# A nanobody meets an aryl carrier domain

The starting design is a nanobody that rests two loops, CDR2 and CDR3, against an aryl carrier domain from Corynebacterium.

Target: MTYQQSIILHFLSDLFDDEVQPGDNFIDLGGNSITALALEEQLAQKGIQVSINEILSEPIGEWGKRDA

Starting binder: QVQLVESGGGLVQPGGSLRLSCAASGISLSDSGYGWYRQAPGKQRELVARSNYRGRTRYADSVKGRFTISRDNDKSTVYLQMNSLKPEDTAVYYCNIQTIDPRRLEKVISWGQGTQVTVSS

This is the structural model for those sequences.
């Protein structure tokens, strides 16, 4: 598990009061397009580049791999 | 504004049962996490039972198999069924409800005022 992935999973687990796993989807946890935009901005402030399309459509464990 | 009112507490003998209710107004339970906490005199408030948005529940080890958390969305009420009560369950019981502020990505937590449960012979 990468440092970046660990930060994301910990944040989302606290936010959704759940044991969030890399295979989970943000929408299925209770996210929506409004919270996805807020998440994209907050992750960017932490130096973590994850697009809104990744947040809305890809399992959390795949975030940030698209351009690598 | 969110208001939470607990009820159903009281005095009960060991081995007895109680059902606590938490009536919520100003909020939809279907979009919320919810839970029960308790605090005995001189102790820290501790988790008893919670349910997240997906309905995943968790319980303190000391109450597993004896307590059950549930809700009725139509009545906007959260419940705690407490069976096989023990003297160590004596405490003030509080419900809470959690929502997410979508712009801050922060939990917003509302608490009730509490209801006393006393288990004594």
């Amino acid at each position: 598990m990468t440092y970046q992935q660990s930060i994301i999973l910990h944040f989302l687990s606290d936010l959704f009061d759940d044991e969030v796993q890399p295979g989970d989807n943000f929408i299925d946890l209770g996210g929506n397009s409004i919270t996805a935009l807020a998440l994209e901005e907050q992750l960017a402030q932490k130096g973590i580049q994850v697009s809104i399309n990744e947040i809305l459509s890809e399992p959390i464990g795949e975030w940030g791999k698209r351009d690598a | 504004q969110v208001q939470l009112v607990e009820s159903g507490g009281g005095l009960v003998q060991p081995g007895g049962s109680l059902r606590l209710s938490c009536a919520a107004s100003g909020i939809s339970l279907s979009d919320s996490g919810y839970g029960w906490y308790r605090q005995a005199p001189g102790k820290q408030r501790e988790l008893v039972a919670r349910s997240n948005y997906r309905g995943r529940t968790r319980y303190a080890d000391s109450v597993k198999g004896r307590f059950t958390i549930s809700r009725d969305n139509d009545k906007s009420t959260v419940y705690l069924q407490m069976n096989s009560l023990k003297p160590e369950d004596t405490a003030v019981y509080y419900c809470n409800i959690q929502t997410i502020d979508p712009r801050r990505l922060e939990k917003v937590i509302s608490w009730g005022q509490g209801t006393q449960v006393t288990v004594s012979s």

Numbering is sequential along each chain and follows no antibody scheme. CDR2 faces an acidic target loop, where binder R50 and R58 form salt bridges with D17, binder R54 and R56 pair with D18, and binder N52 hydrogen-bonds to both. Binder Y53 lies against target F16. In CDR3, I100 covers target L15 and F16, L105 settles among helical target residues, and K107 reaches target D14.

Nothing here is measured in a lab: all structures and outcomes are computed predictions. Each design makes substitutions in the running best binder and is compared with it.

## The CDR2 loop and its CDR3 neighbours

Q: Would you keep the Y53F design or drop it?

A: Keep it; predicted binding improves, and it becomes the running best. The ring rests on target F16 with or without its hydroxyl, and a less polar ring may suit that greasy neighbour. The gain comes even though binder K107 loses its salt bridge and packing with target D14.

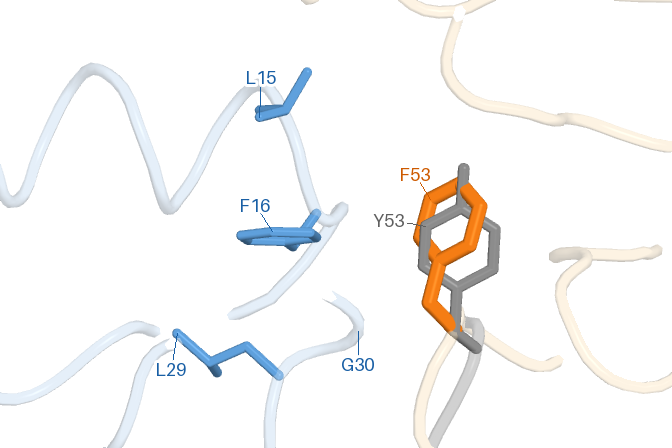
Y53F beside target L15, F16 and L29, with the old side chain gray, the new one orange and target residues blue. These views use one predicted model apiece and draw its polar contacts as dashes; the text follows the consensus of the predictions, so the two can differ.

Q: Would N52Y with L105D count as affinity maturation?

A: No, predicted affinity erodes badly, and the binder cannot be placed reliably. N52 hydrogen-bonds to target D18 and the D17 backbone, while L105 nestles among target F11, L15, T35, A38, L39 and Q42. A bulky ring at the first site or a buried charge at the second could be responsible.

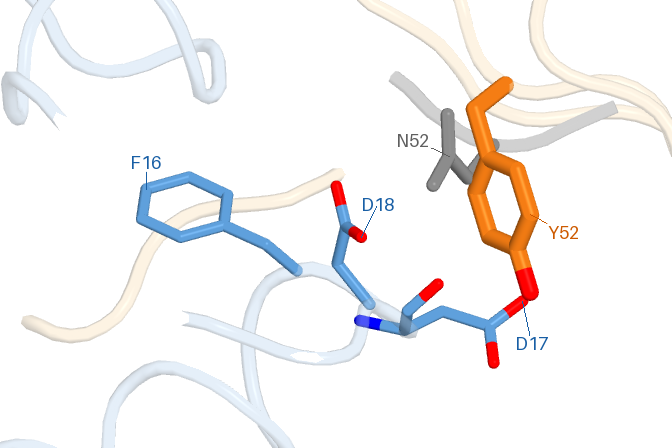
N52Y laid onto the earlier design's pose, near target F16, D17 and D18.

Q: Would R58Y with P102V tighten or loosen the grip on the target?

A: Loosen it, by prediction. Y58 gives up the salt bridge to target D17 and finds no lasting partner. V102 keeps proline's contact with target I34 and adds T35. The lost charge pair is a plausible cause, though neither substitution is tested alone.

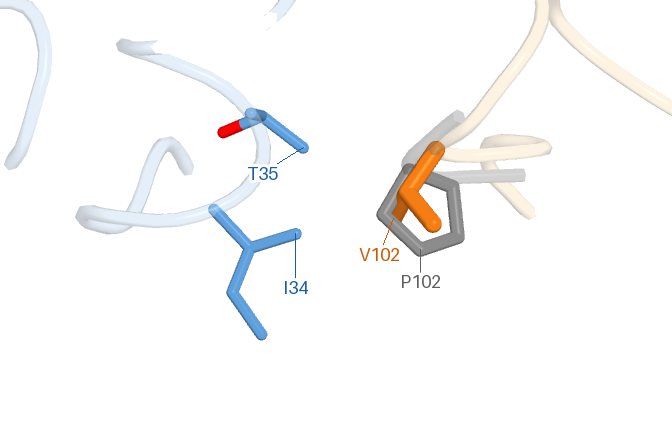
P102V beside target I34 and T35.

Q: How would binding shift if the binder took on R56E?

A: It is predicted to stay about level, and R56 is retained. A salt bridge with target D18 gives way to two negative charges close together, while binder R50 gains packing against target D17. Tolerating this reversal suggests that the R56 bridge contributes little.

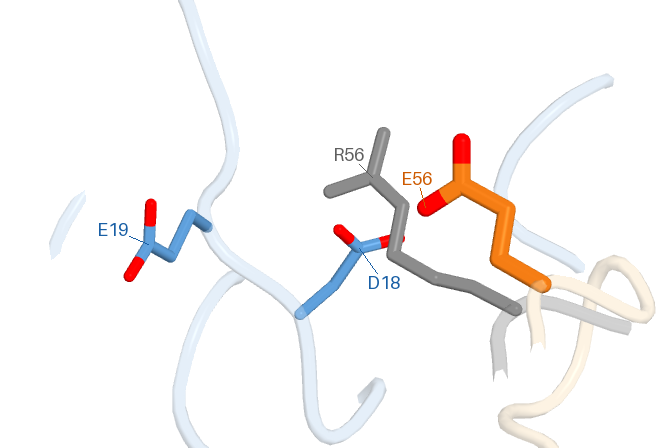
R56E beside target D18 and E19.

Q: Is a design with N52R and L105K one to keep or drop?

A: Drop it; computed binding suffers greatly, with no dependable pose. Arginine might seem suited to the acidic target loop, but may be too long to reproduce asparagine's hydrogen bonds. Lysine, meanwhile, brings charge to leucine's largely nonpolar pocket. Either could do the damage.

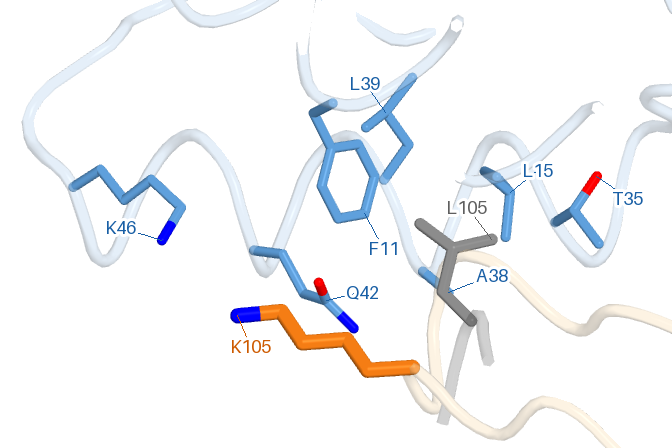
L105K laid onto the earlier design's pose, among target F11, L15, A38 and L39.

Q: Would N52Q with P102S mature affinity?

A: No, modelled affinity falls steeply. Q52 hydrogen-bonds to the target F16 backbone instead of D17 and D18, and S102 only grazes target I34, where proline sits snugly. Binder R50 gains contacts, but F53 leaves target F16 and R54 loses its salt bridges to target D18 and D24. Together, two modest changes appear to unseat CDR2.

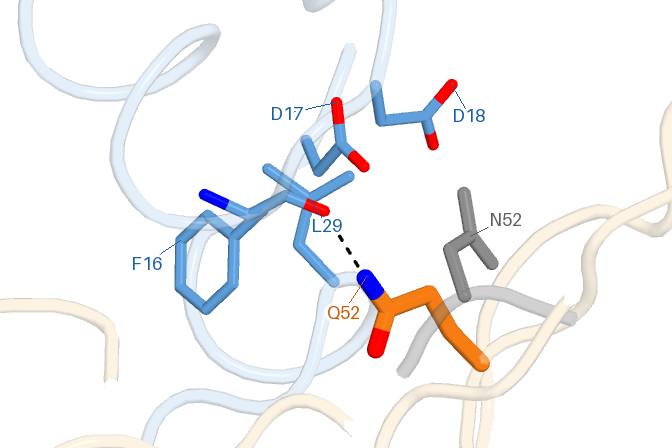
N52Q beside target F16, D17, D18 and L29.

## The helical face and the charges around it

Q: Would R103L with K107Y tighten or loosen the grip?

A: The predicted grip loosens sharply, leaving no trustworthy pose. R103 only brushes target A38, whereas K107 hydrogen-bonds to the target D14 backbone and leans on L15. Position 107 has more to lose, which makes it the likelier cause.

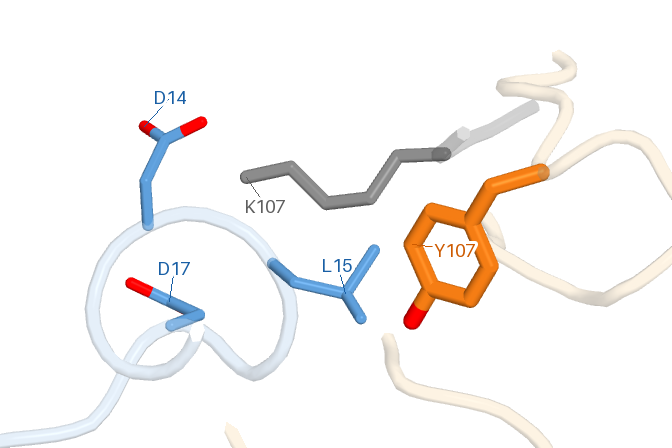
K107Y laid onto the earlier design's pose, near target D14, L15 and D17.

Q: How would binding respond to R50E with L105P?

A: It is expected to weaken greatly, and the binder's placement becomes uncertain. R50E replaces a salt-bridge partner of target D17 with a like charge. Proline cannot reach as far into the pocket as leucine and may also bend CDR3.

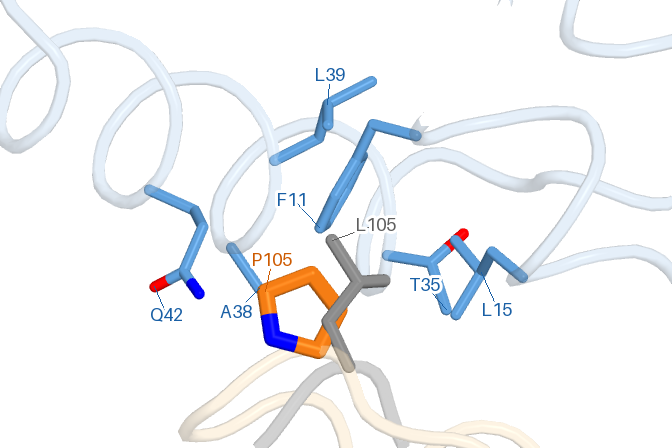
L105P with target F11, L15, T35, A38, L39 and Q42.

Q: Would you keep or drop R50K with I100N?

A: Drop it; predicted binding is far poorer, and no clear pose emerges. Lysine preserves the charge that R50 offers target D17, though not its shape. Asparagine puts a polar amide where I100 covers target L15 and F16. The two effects cannot be separated here.

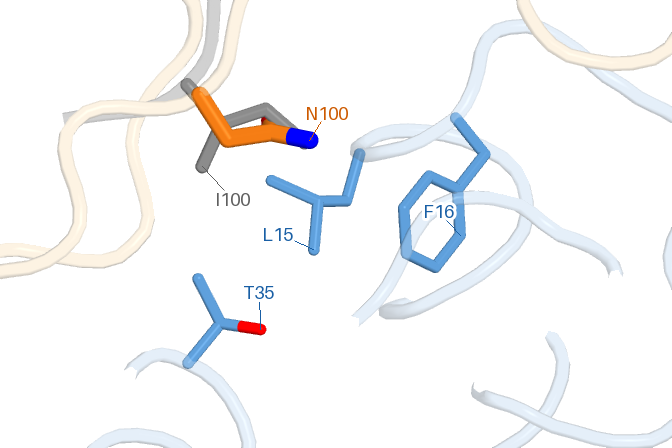
I100N with target L15, F16 and T35.

Q: Would R54H with I100M be an affinity-maturing change?

A: No, computed affinity drops heavily, and the new contacts are too uncertain to read. Histidine, shorter and mostly neutral, is unlikely to match the bridges from R54 to target D18 and D24. Methionine stays nonpolar but may fit target L15 and F16 less well than branched isoleucine.

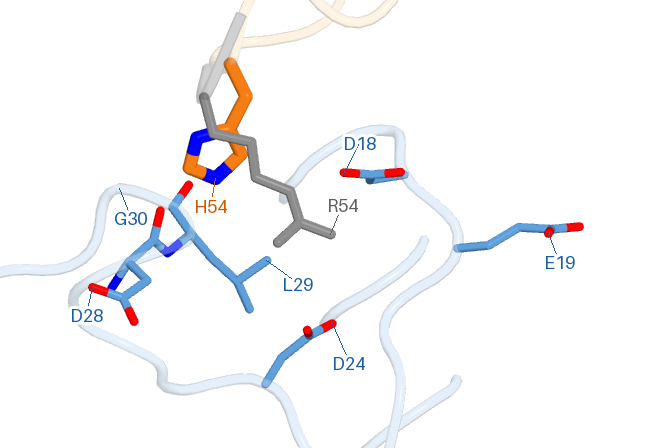
R54H with target D18, D24, D28 and L29.

Q: Would F53Y with L105Q make the grip tighter or looser?

A: Much looser, in a prediction that finds no settled arrangement. F53Y restores the less favored starting residue beside target F16. Since the starting design docks with that tyrosine, suspicion falls mainly on polar glutamine in leucine's pocket.

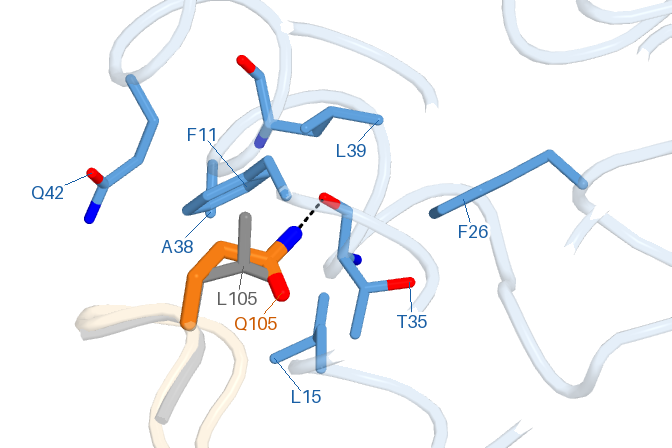
L105Q with target F11, L15, A38 and L39.

Q: How would binding shift with R103V and K107R?

A: It is predicted to strengthen, and both substitutions join Y53F in the running best. V103, like the arginine it replaces, only skims the target. R107 keeps lysine's contacts with target D14 and L15, adding a hydrogen bond to the L15 backbone and packing against D17. Arginine's broader hydrogen-bonding tip may explain the gain, although V103 could contribute.

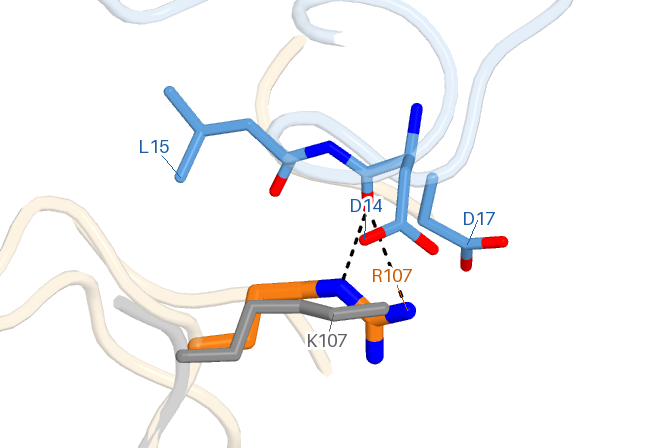
K107R beside target D14, L15 and D17.

## The nonpolar patch and its rim

Q: Would you keep a design carrying I100Y and P102Q?

A: Drop it; modelled binding suffers severely, without a credible pose. I100 sits against target L15 and F16, and P102 against target I34. Larger, more polar replacements may crowd this surface, and losing proline may relax the loop.

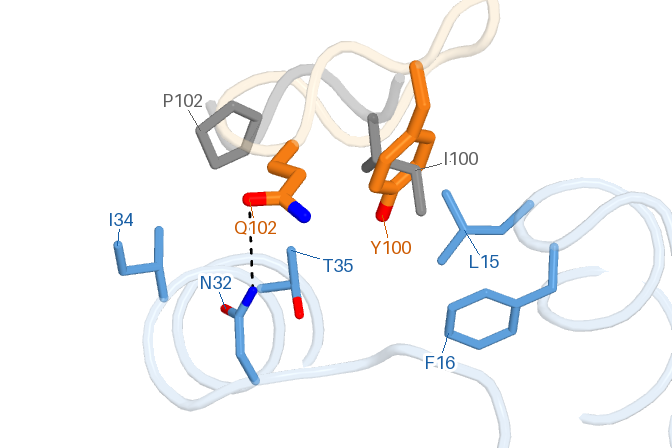
I100Y and P102Q with target L15, F16, I34 and T35.

Q: Do F53M and I100M together mature affinity?

A: No, they strongly erode predicted affinity. M53 touches target G30 instead of F16, while M100 keeps target L15 and F16 and adds T35. Binder R54 also loses its bridge to target D24, and binder R107 its hydrogen bond to target L15. Being nonpolar is apparently not enough at one or both positions.

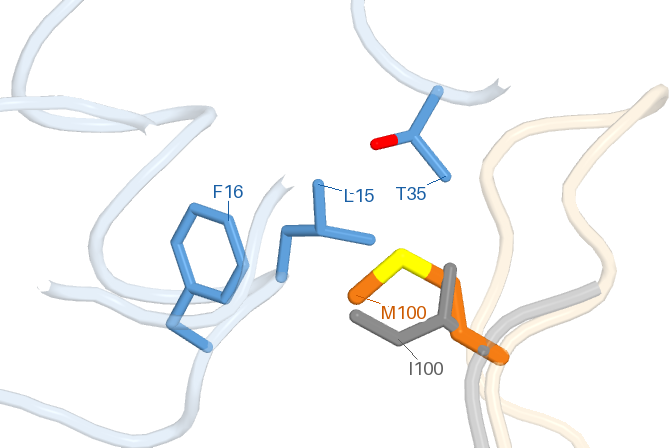
I100M beside target L15, F16 and T35.

Q: Would L105F tighten or loosen the grip?

A: Loosen it considerably, according to the prediction. Phenylalanine meets the same target residues as leucine, but binder R107 no longer lies against target L15. The contacts alone hardly explain so large a loss; perhaps the rigid ring is too bulky for the pocket.

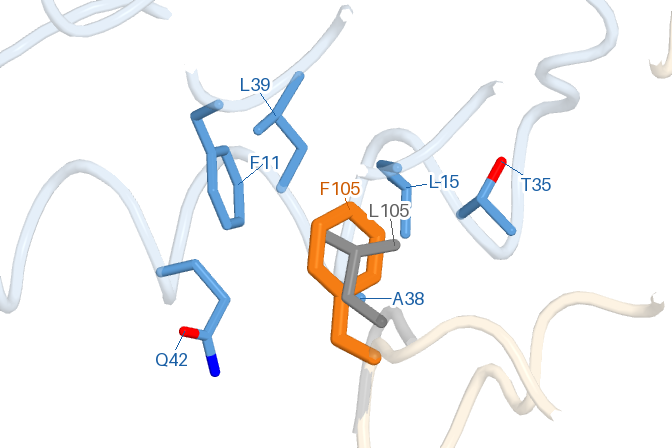
L105F among target F11, L15, T35, A38, L39 and Q42.

Q: How would binding shift if the binder took on L105M?

A: Computed binding is about the same, so leucine stays. Methionine loses target L15 but keeps the rest of the pocket. A flexible nonpolar chain close to leucine's size seems acceptable here.

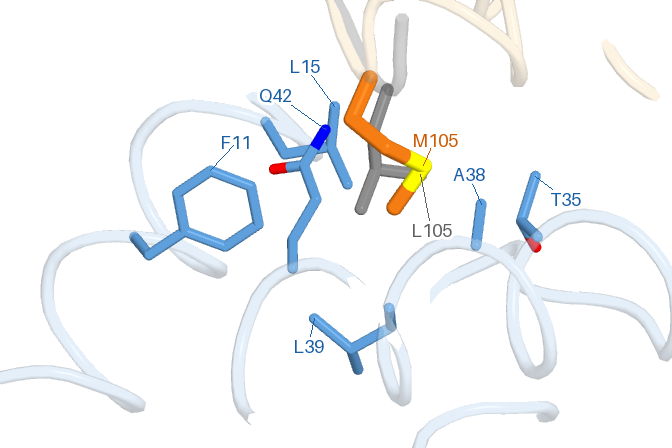
L105M among target F11, L15, T35, A38, L39 and Q42.

Q: Would you keep or drop E106N with I109D?

A: Keep it; predicted binding improves, making this the running best. Position 106 only grazes target L15 before and after, and position 109 has no consistent target partner in either form. The contacts do not explain the gain.

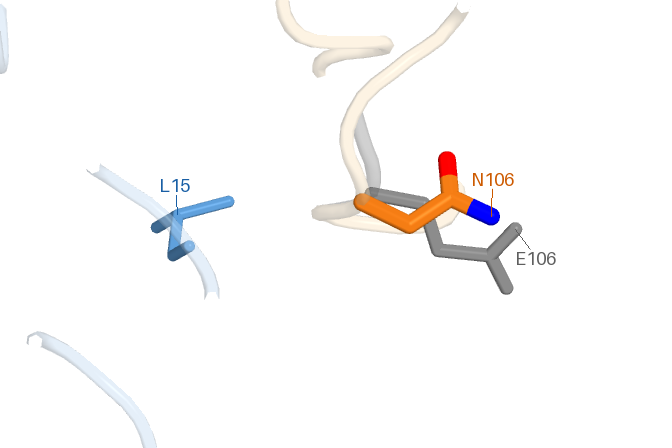
E106N beside target L15.

## What this target wants from a binder

The best design overall carries Y53F, R103V, E106N, K107R and I109D. Its predicted binding is far better than that of the starting design, and its interface is modelled with confidence.

Final binder: QVQLVESGGGLVQPGGSLRLSCAASGISLSDSGYGWYRQAPGKQRELVARSNFRGRTRYADSVKGRFTISRDNDKSTVYLQMNSLKPEDTAVYYCNIQTIDPVRLNRVDSWGQGTQVTVSS

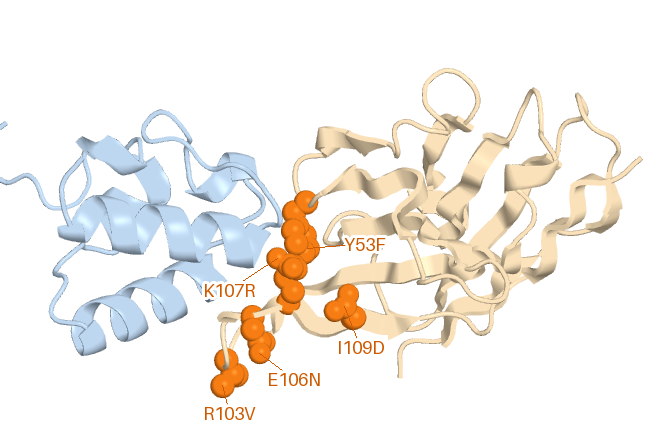
The whole final complex, with the target pale blue, the binder pale orange and side chains that differ from the start as orange spheres.

The predictions favor a closely fitted nonpolar centre. Binder position 105 suits leucine or methionine, while phenylalanine fares much worse. Phenylalanine is preferred to tyrosine at binder 53, against target F16. Binder I100 and P102 are best retained, although their replacements appear only in paired substitutions.

Around that centre, the predictions favor hydrogen-bond donors and positive charge facing the target's acidic residues: binder N52, with arginines at 50, 54, 58 and 107. This evidence also comes from pairs, and not every salt bridge matters equally, since binder 56 tolerates charge reversal. Binder V103 is favored alongside R107, and N106 together with D109, though V103, N106 and D109 make little or no contact.

The changes to avoid, on these predictions, are charged or polar side chains, proline or an aromatic ring at binder 105, longer side chains at 52, and combinations that disturb both the CDR2 contacts and the CDR3 packing.